# Side-chain replacements in a minibinder designed against Toxin Y4kP

The target was Toxin Y4kP from Paracoccaceae.

Target sequence: MTGTLPVVFSDRSRDRLRAIQGHIAFHNIRAAERVMACILAAAEMLGDHPELGMLWQNGPTRALSVPGLPYRIHYRVVRNQRIEVITVAHNRQLPPKAL

Starting binder sequence: HLISLSELYKELFEQFLKSKTLQKFFKQFVKEGEKSDDPELKKQLIEMIKARQKVQEAAEKAGNPEARKSFRKAMRSYLKAVESFQKLSKENKN

The two are predicted to dock like this:
């Protein structure tokens, strides 16, 4: 199957993205739009390229660095079904738990 | 509970529009535009209101790839209109 896998988002990733958006928008509204668009575009790429992110701490989840930003997308591949985004982390913060 | 990219995009940008920061700016700018006799400031107020409405309409349609692209364009236009109004409003105060 060479088709694009759907990319879906957990409640944890939604909460994290809302927090990131709110934090940036407090300081710079236009930057918040740009950062969110970049993160979502990177996540969308995972549908075509499920193994683009590197295995995170020997798996089973993967992490994709968002180009030009200090963010990583943590996700898992549900084989031949979908990409599940688990959370989005900041590169200079402690590694996320419960992956 | 899992949601699609399209649903998430709609949710985040609706939240963005409804944020206390943006709502405060929008309300402040409407008040400033209504008080002003400057026709250019009133024109920019109308453009800002129209751009905000386009973002809301695009968000309500966000269920397919073309709607996501249209929504992103509308959001950029709205933020540009907000910035233009803010710049012009500062010039009138100075």
């Amino acid at each position: 199957m060479t088709g694009t896998l759907p990319v879906v988002f957990s409640d944890r990733s939604r909460d994290r993205l809302r927090a990131i958006q709110g934090h940036i928008a407090f300081h710079n509204i236009r930057a918040a739009e740009r950062v969110m668009a970049c993160i979502l575009a990177a996540a969308e790429m995972l549908g075509d390229h499920p193994e683009l992110g590197m295995l995170w701490q020997n798996g089973p989840t993967r992490a994709l660095s968002v180009p030009g930003l200090p963010y990583r997308i943590h996700y898992r591949v549900v084989r031949n079904q979908r990409i599940e985004v688990i959370t989005v982390a900041h590169n200079r913060q402690l590694p996320p738990k419960a992956l | 509970h899992l949601i699609s990219l399209s649903e998430l995009y709609k949710e985040l940008f609706e939240q963005f529009l409804k944020s206390k920061t943006l709502q405060k700016f929008f309300k402040q700018f409407v008040k400033e535009g209504e008080k002003s006799d400057d026709p250019e400031l009133k024109k920019q107020l109308i453009e800002m209101i129209k751009a905000r409405q386009k973002v809301q309409e695009a968000a309500e349609k966000a269920g397919n790839p073309e709607a996501r692209k249209s929504f992103r364009k509308a959001m950029r236009s709205y933020l540009k209109a907000v910035e233009s109004f803010q710049k012009l409003s500062k010039e009138n105060k100075n």

All structures and binding outcomes described here were computed, not measured.

## Candidate 1: L2Q

Owing to L2Q, the complex was predicted to weaken. In the starting design, which served as the first template, Leu2 of the binder's N-terminal strand lay against target Val8, Ser10 and Glu84. The glutamine variant could not be placed reliably on the target, so no specific contact explained the decline. Leu2 was kept.

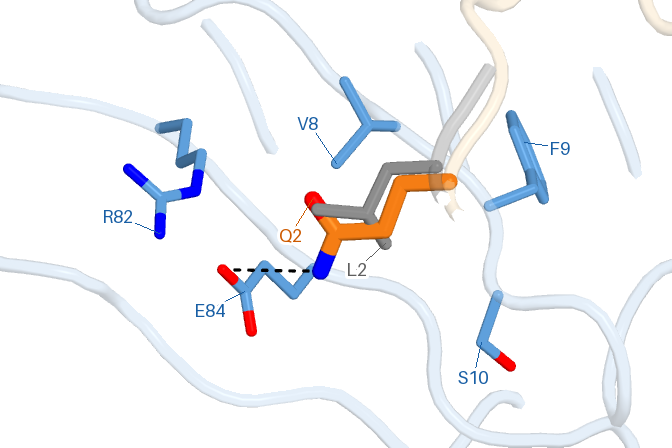
L2Q with target Val8, Phe9, Ser10, Arg82 and Glu84, showing the old side chain in gray, the new in orange and target residues in blue. Here and below, any dashes link polar atoms that lie close in one sampled model; the description keeps to bonds found in a majority of the models.

## Candidate 2: F16L

In terms of predicted binding, F16L was a large improvement over the template. Phe16, in binder helix 1, had contacted target Gln21, Ala25, Ile29 and Ala32. Leucine retained Gln21 and Ile29 and exchanged the alanines for Glu33. Elsewhere, binder Phe13 gained target Met36, while binder Met75 lost target Glu33. The smaller, still nonpolar side chain may have let the helix settle more comfortably. This candidate became the template.

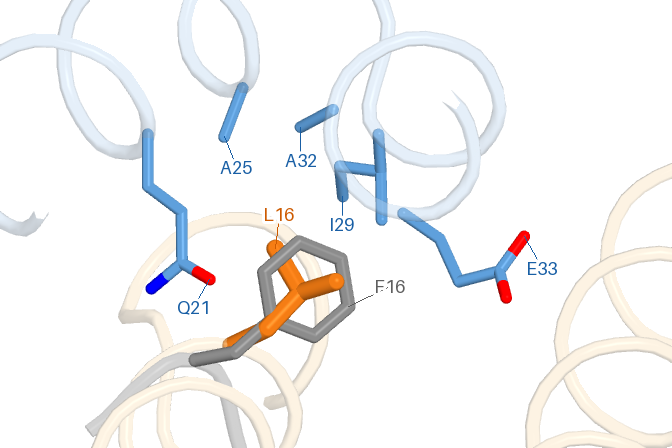
F16L with target Gln21, Ala25, Ile29, Ala32 and Glu33.

## Candidate 3: I3V

When the binder took on I3V, the predicted result was essentially no change in binding. Like Ile3, valine in the binder strand formed a backbone-to-backbone hydrogen bond with target Phe9 and rested against target Arg14. Both residues are β-branched and suit strands, and isoleucine's extra carbon appeared dispensable. The template was retained.

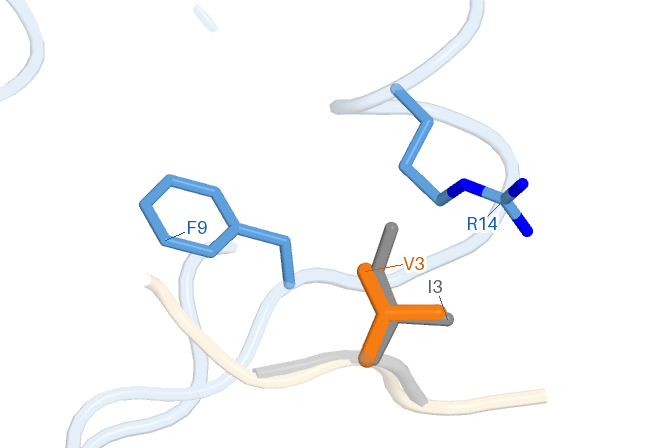
I3V with target Phe9 and Arg14.

## Candidate 4: L2Q

L2Q was assessed again, now alongside F16L, and the modelled binder performed like the template. Glutamine preserved the strand's contacts with target Val8 and Glu84, lost Ser10 and added a hydrogen bond to Glu84, which may have offset the lost packing. The earlier penalty thus did not recur in this background. The replacement was not adopted.

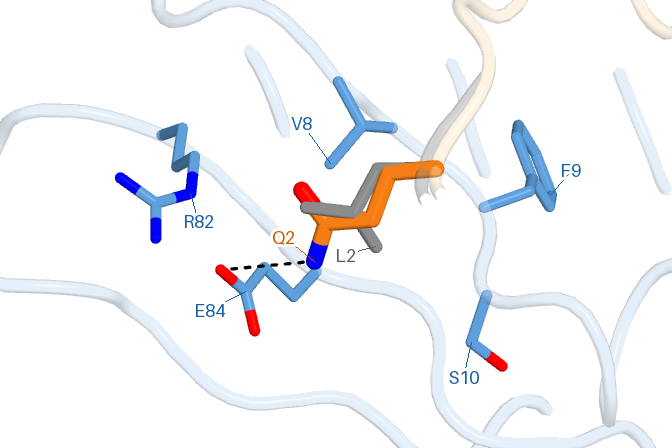
L2Q with target Val8, Phe9, Ser10, Arg82 and Glu84.

## Candidate 5: L16Q

The prediction for L16Q pointed to a large loss of affinity. Binder Leu16 had sat against target Gln21, Ile29 and Glu33, whereas glutamine gave no dependable binding arrangement. Since both phenylalanine and leucine had supported a defined complex, the cost of burying a polar amide beside Ile29 was a plausible cause. Leu16 stayed.

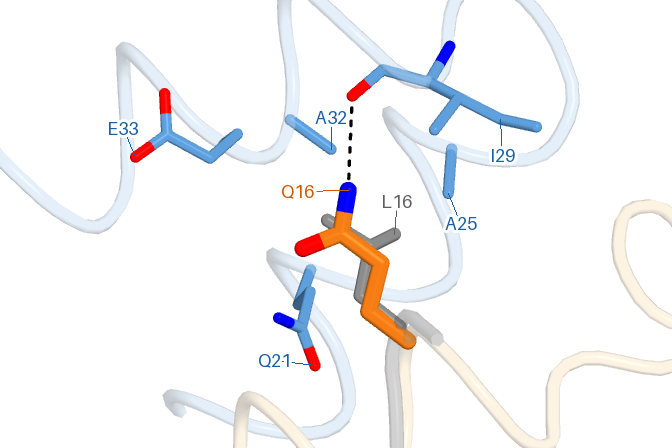
L16Q with target Gln21, Ala25, Ile29, Ala32 and Glu33.

## Candidate 6: L12P

With L12P, the binder was expected to bind far less tightly. Leu12, within binder helix 1, had nestled among target Leu17, Arg18 and Gln21, with its backbone hydrogen-bonded to Gln21. The variant's position on the target was uncertain. Proline lacks the amide hydrogen needed within a helix, so it probably distorted this segment as well as removing leucine's packing. It was discarded.

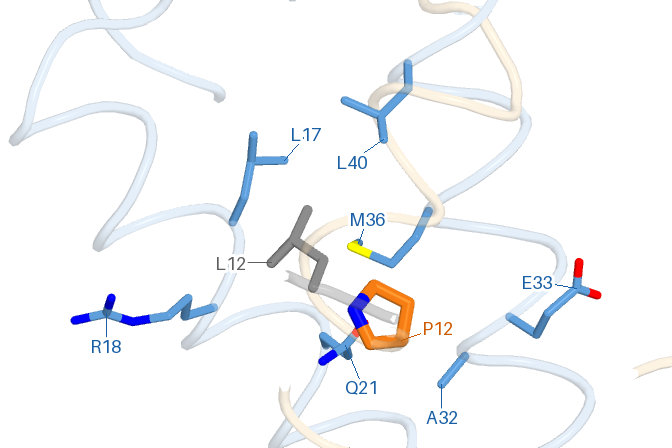
L12P, overlaid on the template's pose, with target Leu17, Arg18, Gln21, Ala32, Glu33, Met36 and Leu40.

## Candidate 7: L2N

Following L2N, the predicted complex stayed about as stable as before. Asparagine touched target Val8 and Phe9 in place of leucine's Val8, Ser10 and Glu84, and binder His1 lost its backbone hydrogen bond with target Asp11. These details at the tip of the strand apparently mattered little in this template, which was left unchanged.

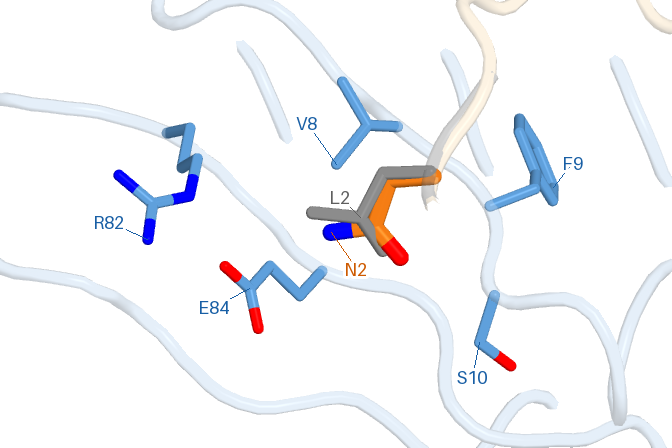
L2N with target Val8, Phe9, Ser10, Arg82 and Glu84.

## Candidate 8: E83D

For computed binding, E83D was neither a gain nor a loss relative to the template. In binder helix 4, aspartate reproduced both the packing and the salt bridge that glutamate had made with target Arg30. The long, flexible arginine could presumably reach either carboxylate. Glu83 was kept.

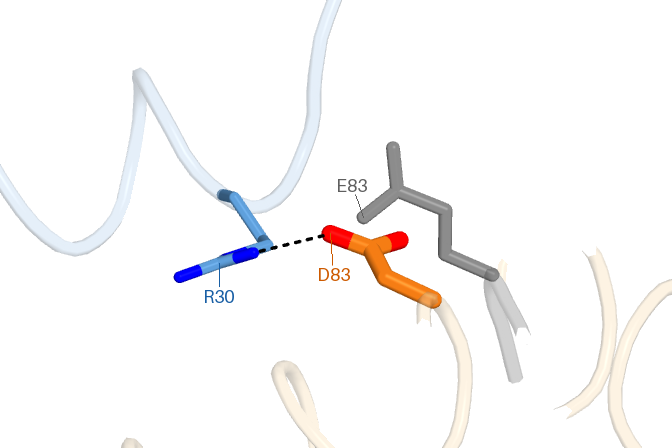
E83D with target Arg30.

## Candidate 9: L8M

When the binder took on L8M, the result was an improvement in predicted binding. Leu8, in binder helix 1, had contacted target Phe9 and Arg14, and methionine additionally reached Leu17. Binder Glu11 gained packing against target Arg18, and binder Leu12 against target Met36 and Leu40, although binder Phe13 lost Met36. The longer, unbranched side chain likely fitted this largely hydrophobic patch better. L8M/F16L became the template.

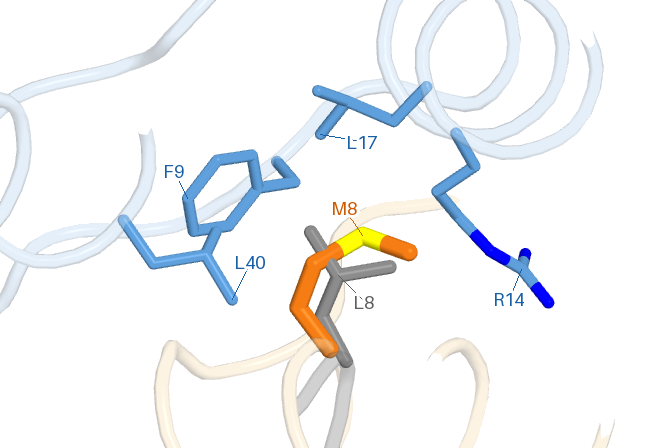
L8M with target Phe9, Arg14, Leu17 and Leu40.

## Candidate 10: T21N

T21N was assessed, and the modelled binder underperformed the template. Thr21, in binder helix 2, had leaned on target Ile29. Asparagine instead formed a hydrogen bond to the backbone of target Phe26. That polar interaction apparently did not compensate for the nonpolar contact that threonine's methyl group can provide. Thr21 was retained.

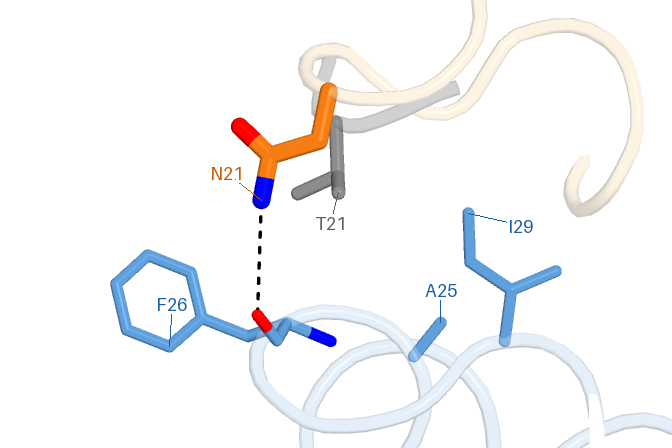
T21N with target Ala25, Phe26 and Ile29.

## Candidate 11: F25Q

The computed result for F25Q suggested a loss of affinity. Neither side chain at this position in binder helix 2 touched the target consistently, yet binder Phe13 lost contact with target Glu33, and binder Arg72 with target Ala37. The effect was probably indirect, with the aromatic ring helping to hold the binder's helices in place. Phe25 was kept.

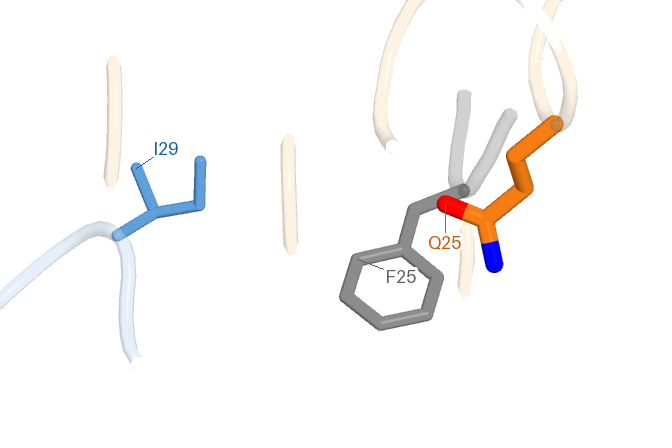
F25Q with target Ile29.

## Candidate 12: L2Q

With L2Q added to L8M/F16L, the binder was expected to bind about as tightly as without it. Here binder Leu2 had contacted target Val8 and Ser10. Glutamine held on to Val8 and again traded Ser10 for a hydrogen bond to target Glu84, seemingly an even exchange. It was not carried forward.

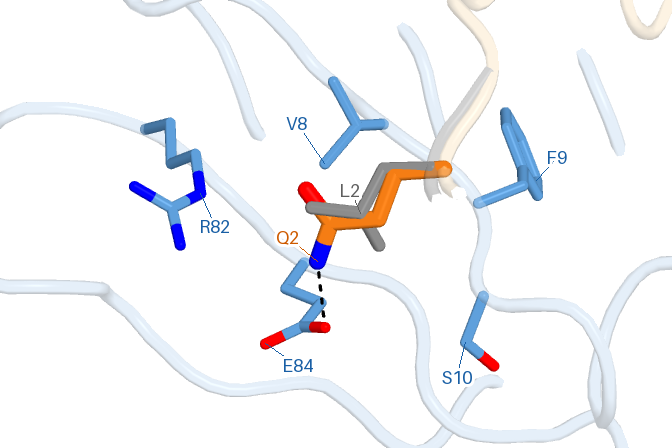
L2Q with target Val8, Phe9, Ser10, Arg82 and Glu84.

## Candidate 13: Q86N

After Q86N, the complex was predicted to hold together as before. Neither glutamine nor asparagine at this site in binder helix 4 made a persistent target contact, so shortening the side chain presumably left the interface undisturbed. The template was unchanged.

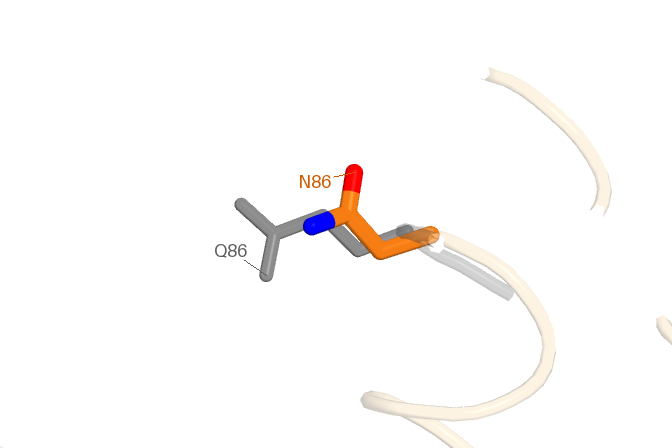
Q86N, with no target residue near enough to be drawn.

## Candidate 14: L2E

In terms of modelled binding, L2E was neither an advance nor a setback. Glutamate on the binder strand kept target Val8, lost Ser10 and formed a salt bridge with target Arg82, but also approached the negatively charged target Glu84. The backbone of binder His1 gained a hydrogen bond to target Arg14. Attraction and repulsion may have roughly cancelled, and Leu2 remained.

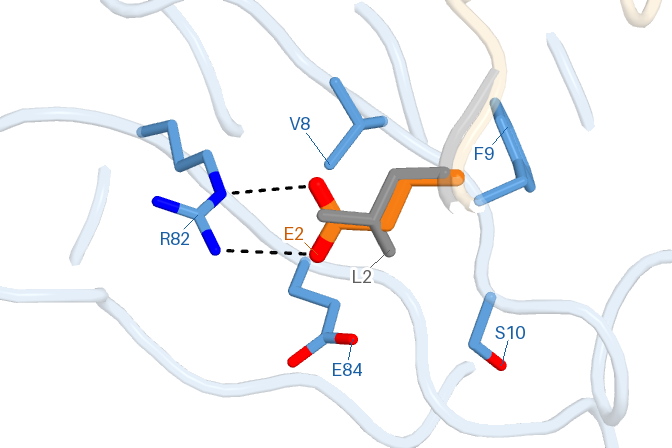
L2E with target Val8, Phe9, Ser10, Arg82 and Glu84.

## Candidate 15: L79M

When the binder took on L79M, the predicted result was weaker binding. Leu79, in binder helix 4, had bridged target Ile29, Arg30 and Glu33, of which methionine kept only Ile29. Packing was also lost between binder Arg72 and target Ala37, and between binder Arg76 and target Glu33. Leucine's branched shape, beyond its hydrophobicity, seemed to help seat this helix. The replacement was dropped.

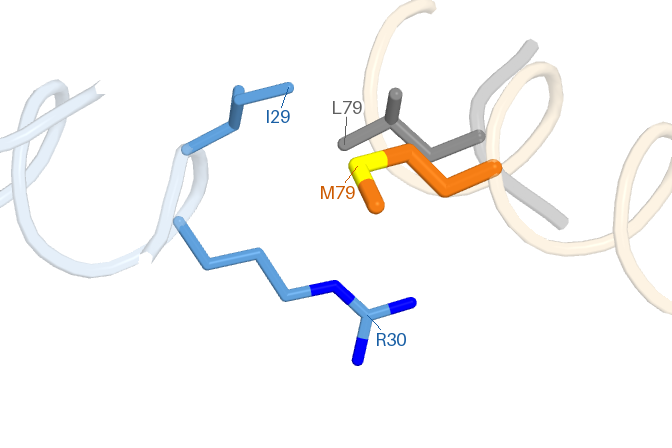
L79M, with the template overlaid on the new pose, beside target Ile29 and Arg30.

## Candidate 16: R76Y

On assessment of R76Y, the binder's predicted performance fell far below the template's. Arg76, in binder helix 4, had lain against target Glu33, whereas tyrosine only grazed target Arg30. Binder Arg72 lost its salt bridge with Glu33, and binder Glu11 its packing against target Arg18. Exchanging a flexible cation for a bulky neutral ring probably disrupted the arrangement around the acidic Glu33. Arg76 stayed.

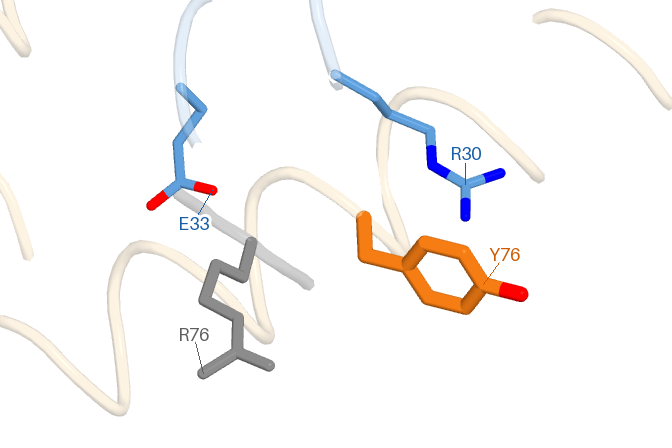
R76Y with target Arg30 and Glu33.

## Candidate 17: L79A

The prediction for L79A indicated a large drop in affinity. Alanine in binder helix 4 retained target Arg30 but no longer reached Ile29 or Glu33. Although binder Met75 gained target Glu33, binder Phe13 and Leu16 lost it, and binder Thr21 lost target Ile29. Together with L79M, this suggested that the site required both the bulk and the shape of leucine, which was kept.

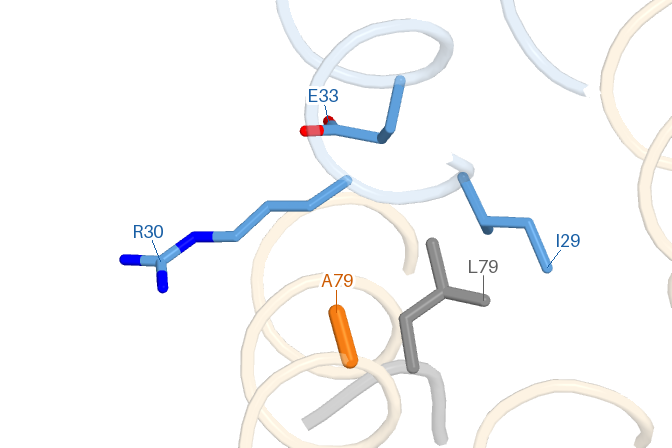
L79A with target Ile29, Arg30 and Glu33.

## Resulting design and target preferences

The best design was L8M/F16L. It was predicted to bind far better than the starting design, and its interface was modelled with moderate confidence.

Final binder sequence: HLISLSEMYKELFEQLLKSKTLQKFFKQFVKEGEKSDDPELKKQLIEMIKARQKVQEAAEKAGNPEARKSFRKAMRSYLKAVESFQKLSKENKN

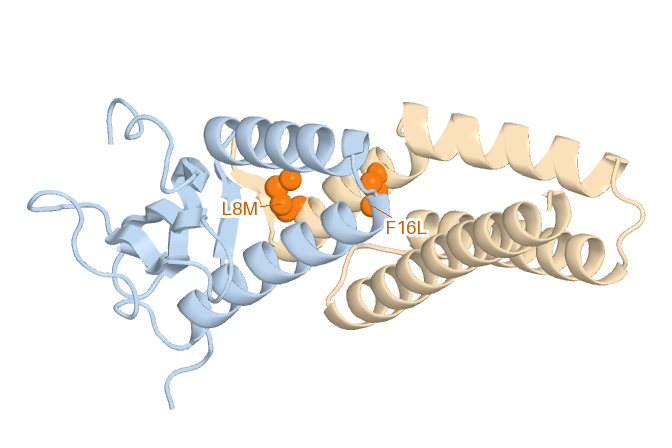
The whole final complex, with the target in pale blue, the binder in pale orange and side chains that differ from the start as orange spheres.

The predictions favored a binder whose N-terminal backbone paired with target Val7, Phe9 and Asp11 and whose helices supplied well-fitted nonpolar side chains. On the target patch of Phe9, Leu17, Met36 and Leu40, these were a flexible methionine at binder position 8 and leucine at 12. Around target Ile29, the preferred binder residues were leucine at 16 and 79 and threonine at 21, with Phe25 as a likely structural support.

Complementary charges bordered this core. Binder Glu11 paired with target Arg14 and Arg18, binder Arg68 with target Glu44, and either acidic residue at binder position 83 with target Arg30, while binder Arg72 and Arg76 met target Glu33. Of these charged binder positions, only 76 and 83 were varied.

Conservative replacements at binder positions 3 and 86 made little difference, as did polar ones at position 2 once Leu16 was present. The predictions argued against proline at 12, polar amides at 16, 21 or 25, the bulkier phenylalanine at 16, tyrosine at 76, and methionine or alanine at 79.